The target is phage antitermination protein Q from Hahella.

Target sequence: MTDSILLDVTRDWLVRYGRWVRAGGVLPRFERVETCLDDYDGSELLTDDQALIVDKALALLSRVQPFEGKAIKWAYIDRREIRVIARDLGRSYGAARELLRMGECIMSGLLQPHLPTHLLVDRVRNGR

Starting nanobody, numbered sequentially along the chain: EVQLVESGGGLVQAGGSLRLSCVASGINIRTNLMAWYRQPPGNERDWVATIFRRRILYADSVKGRFTVSRDNAKNTLYLQMNSLEPEDTATYYCWDHRSNIWGQGTLVTVSS

Modelled complex:
Amino acid sequence: MTDSILLDVTRDWLVRYGRWVRAGGVLPRFERVETCLDDYDGSELLTDDQALIVDKALALLSRVQPFEGKAIKWAYIDRREIRVIARDLGRSYGAARELLRMGECIMSGLLQPHLPTHLLVDRVRNGR
Amino acid sequence: EVQLVESGGGLVQAGGSLRLSCVASGINIRTNLMAWYRQPPGNERDWVATIFRRRILYADSVKGRFTVSRDNAKNTLYLQMNSLEPEDTATYYCWDHRSNIWGQGTLVTVSS
Repeated sequence: MTDSILLDVTRDWLVRYGRWVRAGGVLPRFERVETCLDDYDGSELLTDDQALIVDKALALLSRVQPFEGKAIKWAYIDRREIRVIARDLGRSYGAARELLRMGECIMSGLLQPHLPTHLLVDRVRNGR
Repeated sequence: EVQLVESGGGLVQAGGSLRLSCVASGINIRTNLMAWYRQPPGNERDWVATIFRRRILYADSVKGRFTVSRDNAKNTLYLQMNSLEPEDTATYYCWDHRSNIWGQGTLVTVSS
């Protein structure tokens, strides 16, 4: 089992978190308009509370598993392709992809308490 | 700002069908995790179904009888309910996970 709805939702939160960071993240939405071009409608971002949840989880990941944390930041905030991440880490494409996958799996576990519980039930029932 | 408005509820006999609608504003239903819940009279709110991208999950009690779909152009989420049973009597709510906003609900009554 490599993909699940929990992992899909985690990836979606990471994409939206990256958008939140790039949009100037620490400020209210109205103040952000003054600091960047409005490239996103508000529905494509996490709420501030959700973004802080991801931020704390990513800080923990980065402390415990620095390479996985770096891969997540580069993929989702900087939007680097896996080949670029591999080059910048001095690793093969396959090794970089596995670091990213492991980072995503760890993030899914850290975010799970903040996601609907029936997503976990689907994983168990489907044998995933 | 974020609003969800359910409609389509009513009285129907057992074995019948209804289609509920949830018109959303202030959110994008195409990409959001959204769900249907129901609250039977005098009971707690129960999960019915969830939609996220191409994935749809159903509670065991409705699997095979209920179908979730959406119309992105109308920003509307649907719940098609077939083979209705008296136990399906409830107020039905749609919910958006990201905003944690609920609609006002629409009442479905299934008579025996």

All structures and binding outcomes described here are computed predictions, not measurements.

## Candidate 1

The replacement T to D at position 31, in the binder's CDR1 loop, is predicted to be deleterious. It adds a negative charge, but neither this candidate nor the starting design can be placed reliably on the target, so contacts cannot explain the result. The starting design remains the template, the best design so far and the basis of the next candidate.

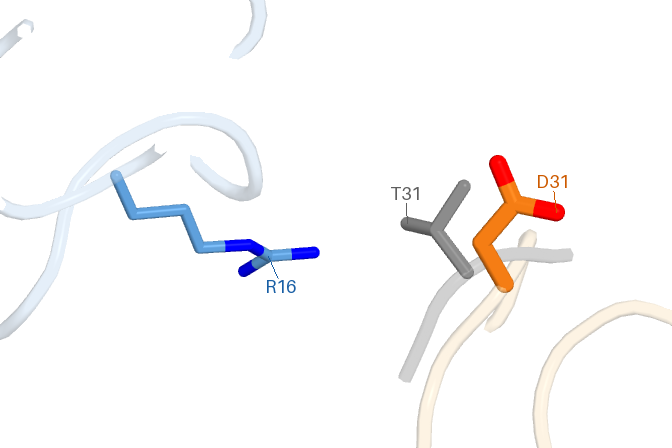
T to D at position 31 near target R16, with the old side chain in gray, the new one in orange and the target in blue. Each close-up shows one of several predicted models, with close polar atoms joined by dashes; the text goes by what most predictions agree on, which may be fewer bonds.

## Candidate 2

Combining N to Q at position 28 in CDR1 with L to F at position 57 in CDR2 is predicted to be damaging. One replacement lengthens an amide and the other introduces an aromatic ring. The binding mode stays uncertain, and both are discarded.

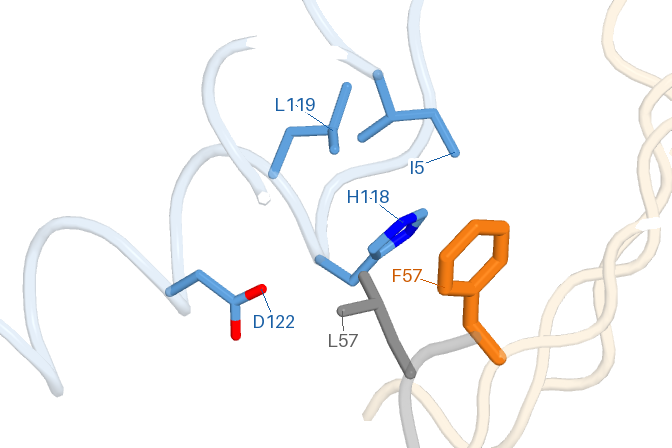
L to F at position 57, with target I5, H118, L119 and D122.

## Candidate 3

N to D at position 32 in CDR1, with F to N at position 52 in CDR2, is predicted to destabilize the complex. The loops gain an acid and lose a hydrophobic ring without finding a dependable fit. The template stands.

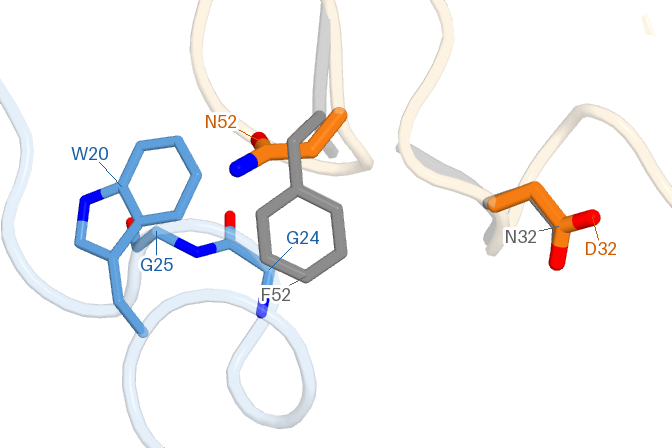
The replacements at positions 32 and 52 near target W20, G24 and G25, with the old binder overlaid on the new pose.

## Candidate 4

R to T at position 55, in CDR2, is predicted to be damaging. A long cationic side chain gives way to a short, branched alcohol, and the binder's location remains unresolved. The template keeps R55.

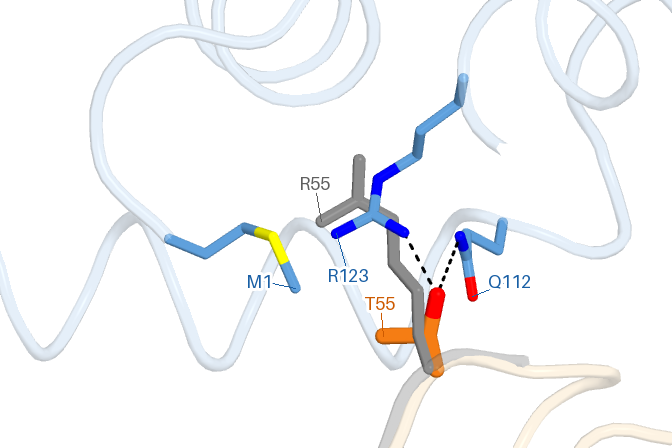
R to T at position 55 near target M1, Q112 and R123, with the old binder overlaid on the new pose.

## Candidate 5

Pairing F to Y at position 52 with H to R at position 97, in CDR3, is predicted to be deleterious. Without a trustworthy interface, the loss cannot be traced to either the added hydroxyl or the added charge. Neither is retained.

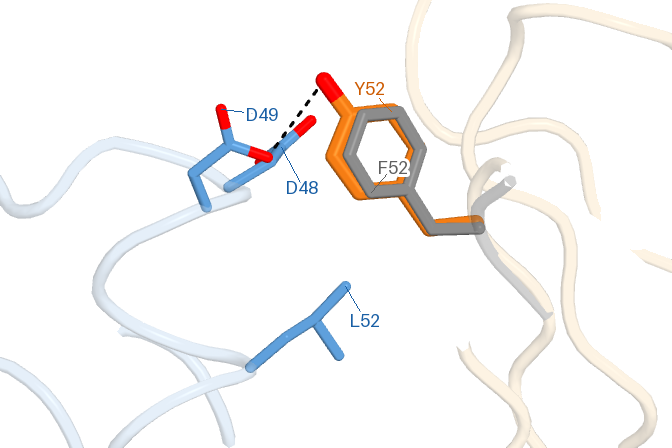
F to Y at position 52 near target D48, D49 and L52, with the old binder overlaid on the new pose.

## Candidate 6

For R to N at position 55, the prediction is a less stable complex. The neutral amide can donate and accept hydrogen bonds, but no convincing docking emerges, and the template is unchanged.

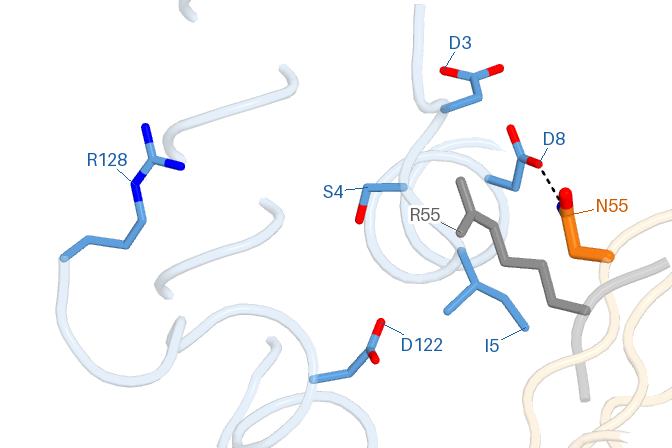
R to N at position 55, with target residues including I5, D8 and D122.

## Candidate 7

N to W at position 28 and R to E at position 98, in CDR3, are together predicted to be damaging. They add bulk to one loop and reverse a charge in another. The pose is still doubtful, and the pair is dropped.

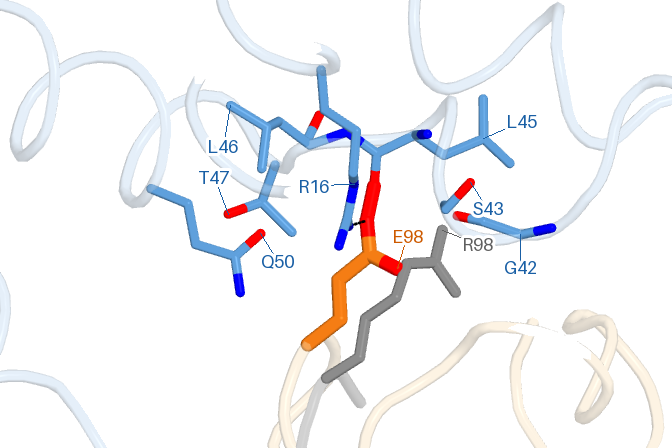
R to E at position 98, with target residues including R16, L46 and Q50.

## Candidate 8

This candidate carries N to H at position 28 and R to M at position 55, a pair predicted to be deleterious. Neither the imidazole nor the flexible hydrophobic chain can be assigned a partner on the target. The template stays.

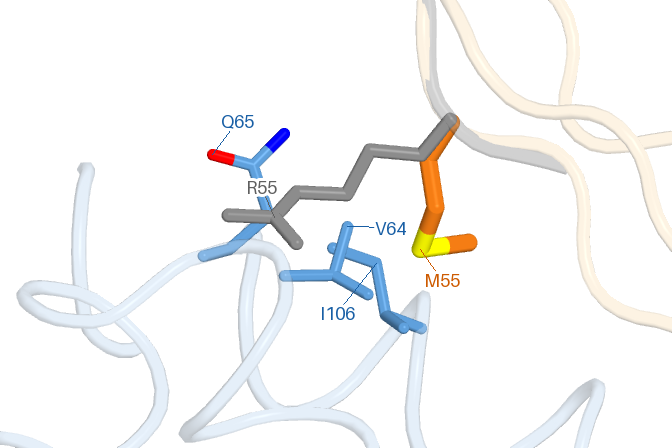
R to M at position 55 near target V64, Q65 and I106, with the old binder overlaid on the new pose.

## Candidate 9

L to F at position 57 and Y to H at position 58, neighbors in CDR2, are predicted to destabilize the complex. One side chain grows and the other shrinks, leaving the binder's orientation unsettled. Neither is carried forward.

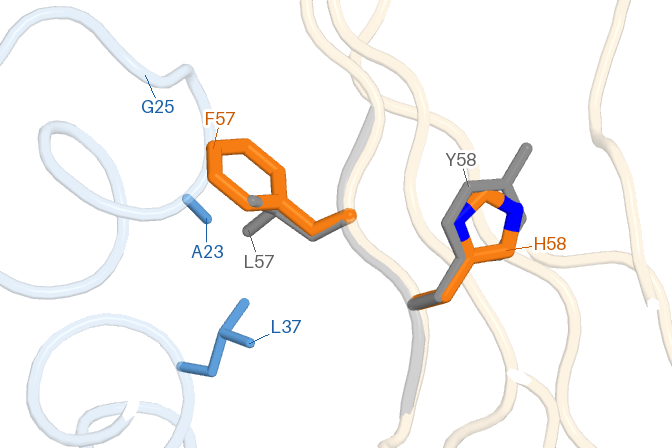
The replacements at positions 57 and 58 near target A23, G25 and L37, with the old binder overlaid on the new pose.

## Candidate 10

F to W at position 52, with L to M at position 57, is predicted to be damaging. Both sites stay hydrophobic while changing shape, but the modelled complex is too uncertain to supply a reason. The template is retained.

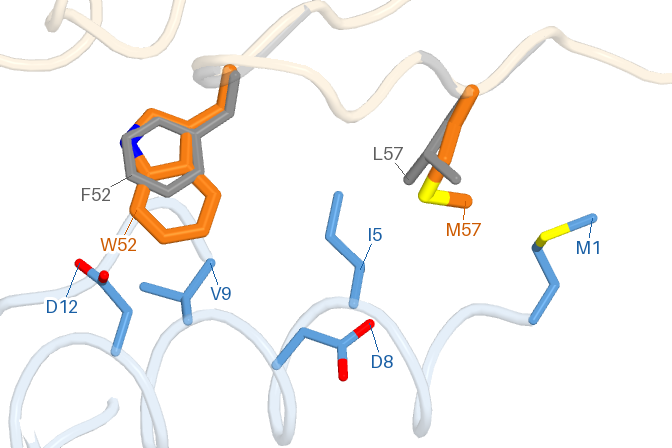
The replacements at positions 52 and 57 near target I5, D8, V9 and D12, with the old binder overlaid on the new pose.

## Candidate 11

R to H at position 55 is predicted to be highly advantageous. The binder now adopts a well-defined pose, in which its H55 rests against I5 and forms a hydrogen bond with D8, both on the target's N-terminal helix.

This single replacement accounts for the gain. A plausible reading is that histidine combines a compact packing surface with a well-placed polar nitrogen. Arginine, threonine and asparagine offer hydrogen bonding, and methionine offers packing, but none has this ring geometry. The candidate becomes the template.

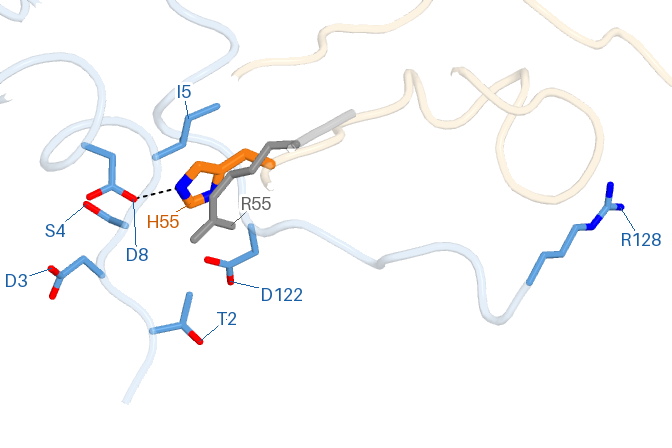
R to H at position 55, with target residues including I5, D8 and D122.

## Candidate 12

F to L at position 52, together with L to W at position 57, is predicted to be severely damaging. In the template, binder F52 lies across target I5, V9, D8 and D12, while binder L57 meets target I5 and L119. After the replacements, the defined pose is lost. Leucine may cover too little of the helix, or tryptophan may crowd its site; the pair cannot separate these possibilities. Both are rejected.

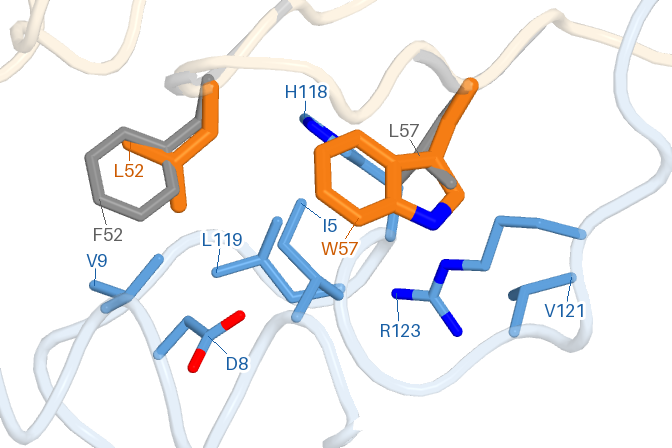
The replacements at positions 52 and 57, overlaid on the earlier pose, with target residues including I5, V9, H118 and L119.

## Candidate 13

N to T at position 28 and R to Y at position 98 are predicted to stabilize the complex. Binder N28 has no persistent partner, whereas T28 forms a hydrogen bond with target D41. Binder R98 bonds to the backbone of target G42 and L45 and leans on S43, but sits near the like charge of target R16. Y98 instead packs against target W13, R16 and L46 and forms a hydrogen bond with D12, preserving the backbone bond to target Q50.

The pose also shifts. Binder L33 reaches target V9, binder H97 gains a hydrogen bond to target W13, and binder T31 loses its backbone bond to target R16. Relief of repulsion and added aromatic packing probably help, although neither replacement is tested alone. Both enter the template.

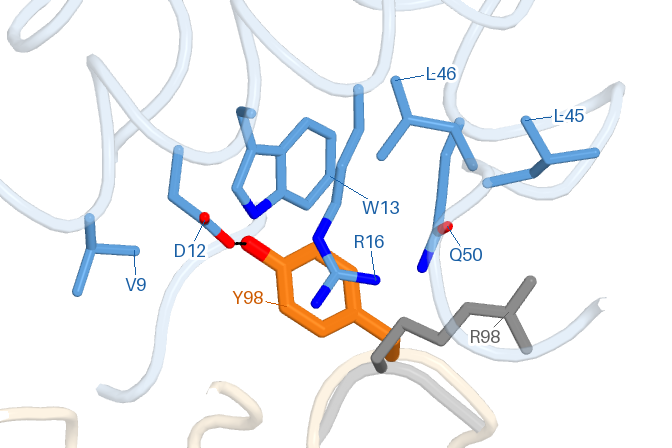
R to Y at position 98, with target residues including D12, W13, R16 and L46.

## Candidate 14

The pair T to V at position 28 and Y to L at position 98 is predicted to be deleterious. Binder V28 contacts target G42 in place of the hydrogen bond to D41. Binder L98 still meets target W13 and R16 and keeps the backbone bond to Q50, but loses the D12 hydrogen bond and the L46 contact. The bond between binder N32 and target R16 also disappears.

Each replacement removes a hydroxyl, suggesting that hydrophobic contact alone serves this partly polar surface less well. The template keeps T28 and Y98.

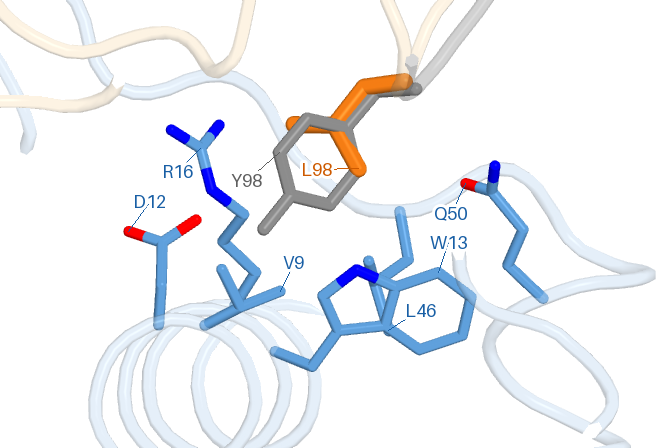
Y to L at position 98, with target residues including D12, W13, R16 and L46.

## Candidate 15

N to T at position 32 and M to I at position 34, both in CDR1, are predicted to be beneficial. The contacts do not explain why. Binder T32 only grazes target R16, to which N32 forms a hydrogen bond, and neither residue at position 34 engages the target consistently. Binder K63 even comes near the like charge of target R125. The β-branched side chains might favor a useful loop shape, but that is conjecture. This candidate becomes the template.

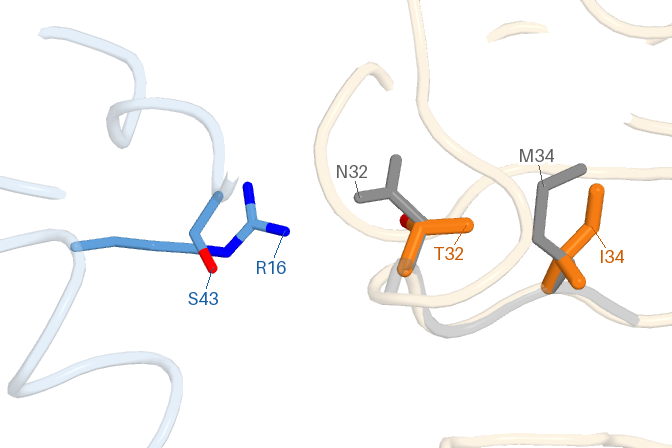
N to T at position 32 and M to I at position 34, with target R16 and S43.

## Candidate 16

F to R at position 52, with H to L at position 55, is predicted to destabilize the complex greatly. In the template, F52 covers the target helix from I5 to D12, and H55 contacts target I5 and bonds to D8. The candidate has no reliable placement at all. Arginine may suit the helix's hydrophobic patch poorly despite the nearby acids, and a leucine side chain cannot form the hydrogen bond. The template is unchanged.

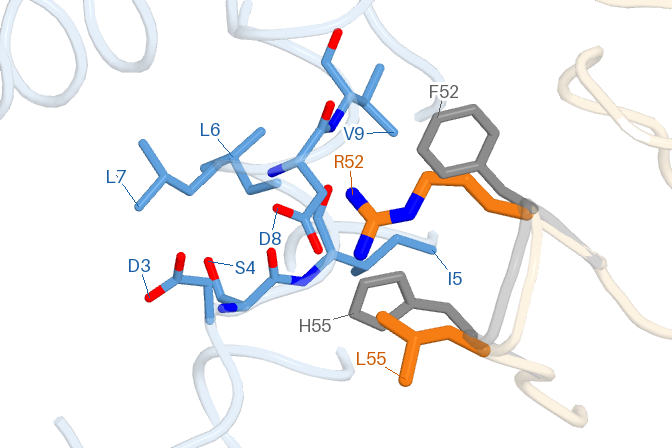
The replacements at positions 52 and 55, overlaid on the earlier pose, with target residues including I5, D8 and V9.

## Candidate 17

F to I at position 52 and Y to W at position 58 are predicted to be strongly deleterious. Binder I52 retains contact with target V9 but loses F52's contacts with I5, D8 and D12. Elsewhere, binder L57 parts from target D122, and binder H97 from target L115. Position 58 makes no lasting contact before or after, so losing the ring at position 52 is the likelier cause, though it is not isolated. Neither replacement is kept.

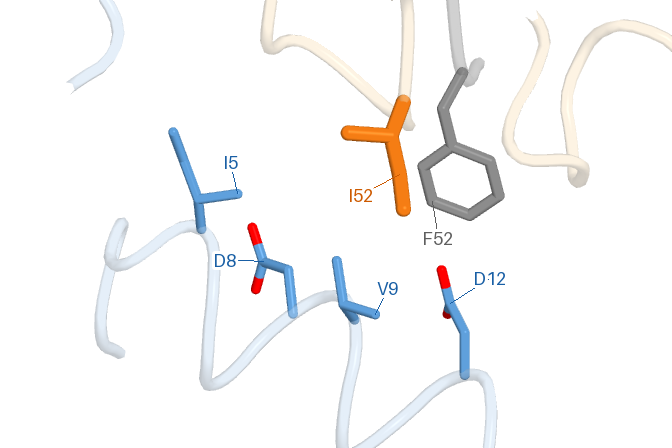
F to I at position 52, with target I5, D8, V9 and D12.

## Candidate 18

T to Y at position 28, with Y to R at position 58, is predicted to be neutral. In the current template T28 only brushes target E44, and Y28 makes similarly faint contact with target D41 and S43. Position 58 still has no steady partner. Binder T31 gains contact with target E44, and binder K63 moves away from target R125, without net benefit. Both replaced sites appear peripheral, and the template stays.

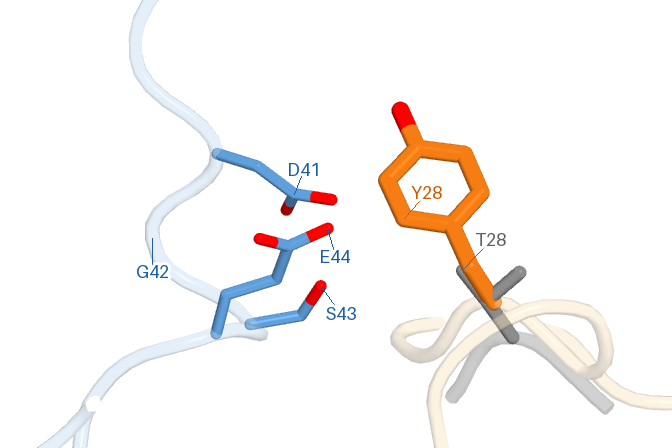
T to Y at position 28, with target D41, G42, S43 and E44.

## What the target favors

The best design is candidate 15, which differs from the start by carrying T28, T32, I34, H55 and Y98. It is predicted to form a far more stable complex, with a confidently modelled interface.

Final sequence: EVQLVESGGGLVQAGGSLRLSCVASGITIRTTLIAWYRQPPGNERDWVATIFRRHILYADSVKGRFTVSRDNAKNTLYLQMNSLEPEDTATYYCWDHYSNIWGQGTLVTVSS

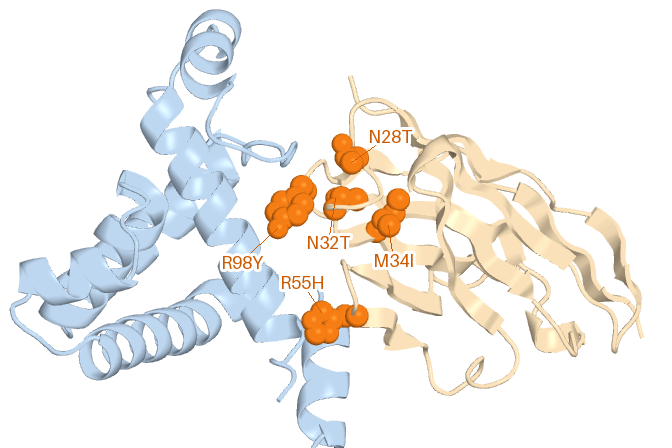
The whole final complex, with the target in pale blue, the binder in pale orange and side chains that differ from the start as orange spheres.

The predictions favor a binder that covers the target's N-terminal helix with rings while supplying polar partners for its acids. In CDR2, F52 spans the patch around target I5 and V9, H55 combines packing with a hydrogen bond to target D8, and R53 and R54 form salt bridges with target D12 and D8, respectively. In CDR3, an uncharged aromatic residue with a hydroxyl, Y98, suits target D12, W13, R16 and L46, while binder H97 engages target W13, L115 and P116.

Around this core, binder L33 and L57 add hydrophobic contact with target V9 and I5. Binder W47 and T50 form hydrogen bonds with target H118, and binder D60 pairs with target R125, although these polar contacts are not tested by replacement. The predictions also favor the binder's T32 and I34 as a pair, and allow some variation at positions 28 and 58.

They disfavor giving up histidine at position 55 or removing the hydroxyl-bearing residues at positions 28 and 98 together. They also favor leaving binder F52 in place, since every candidate that replaces it, always alongside another change, is predicted to destabilize the complex.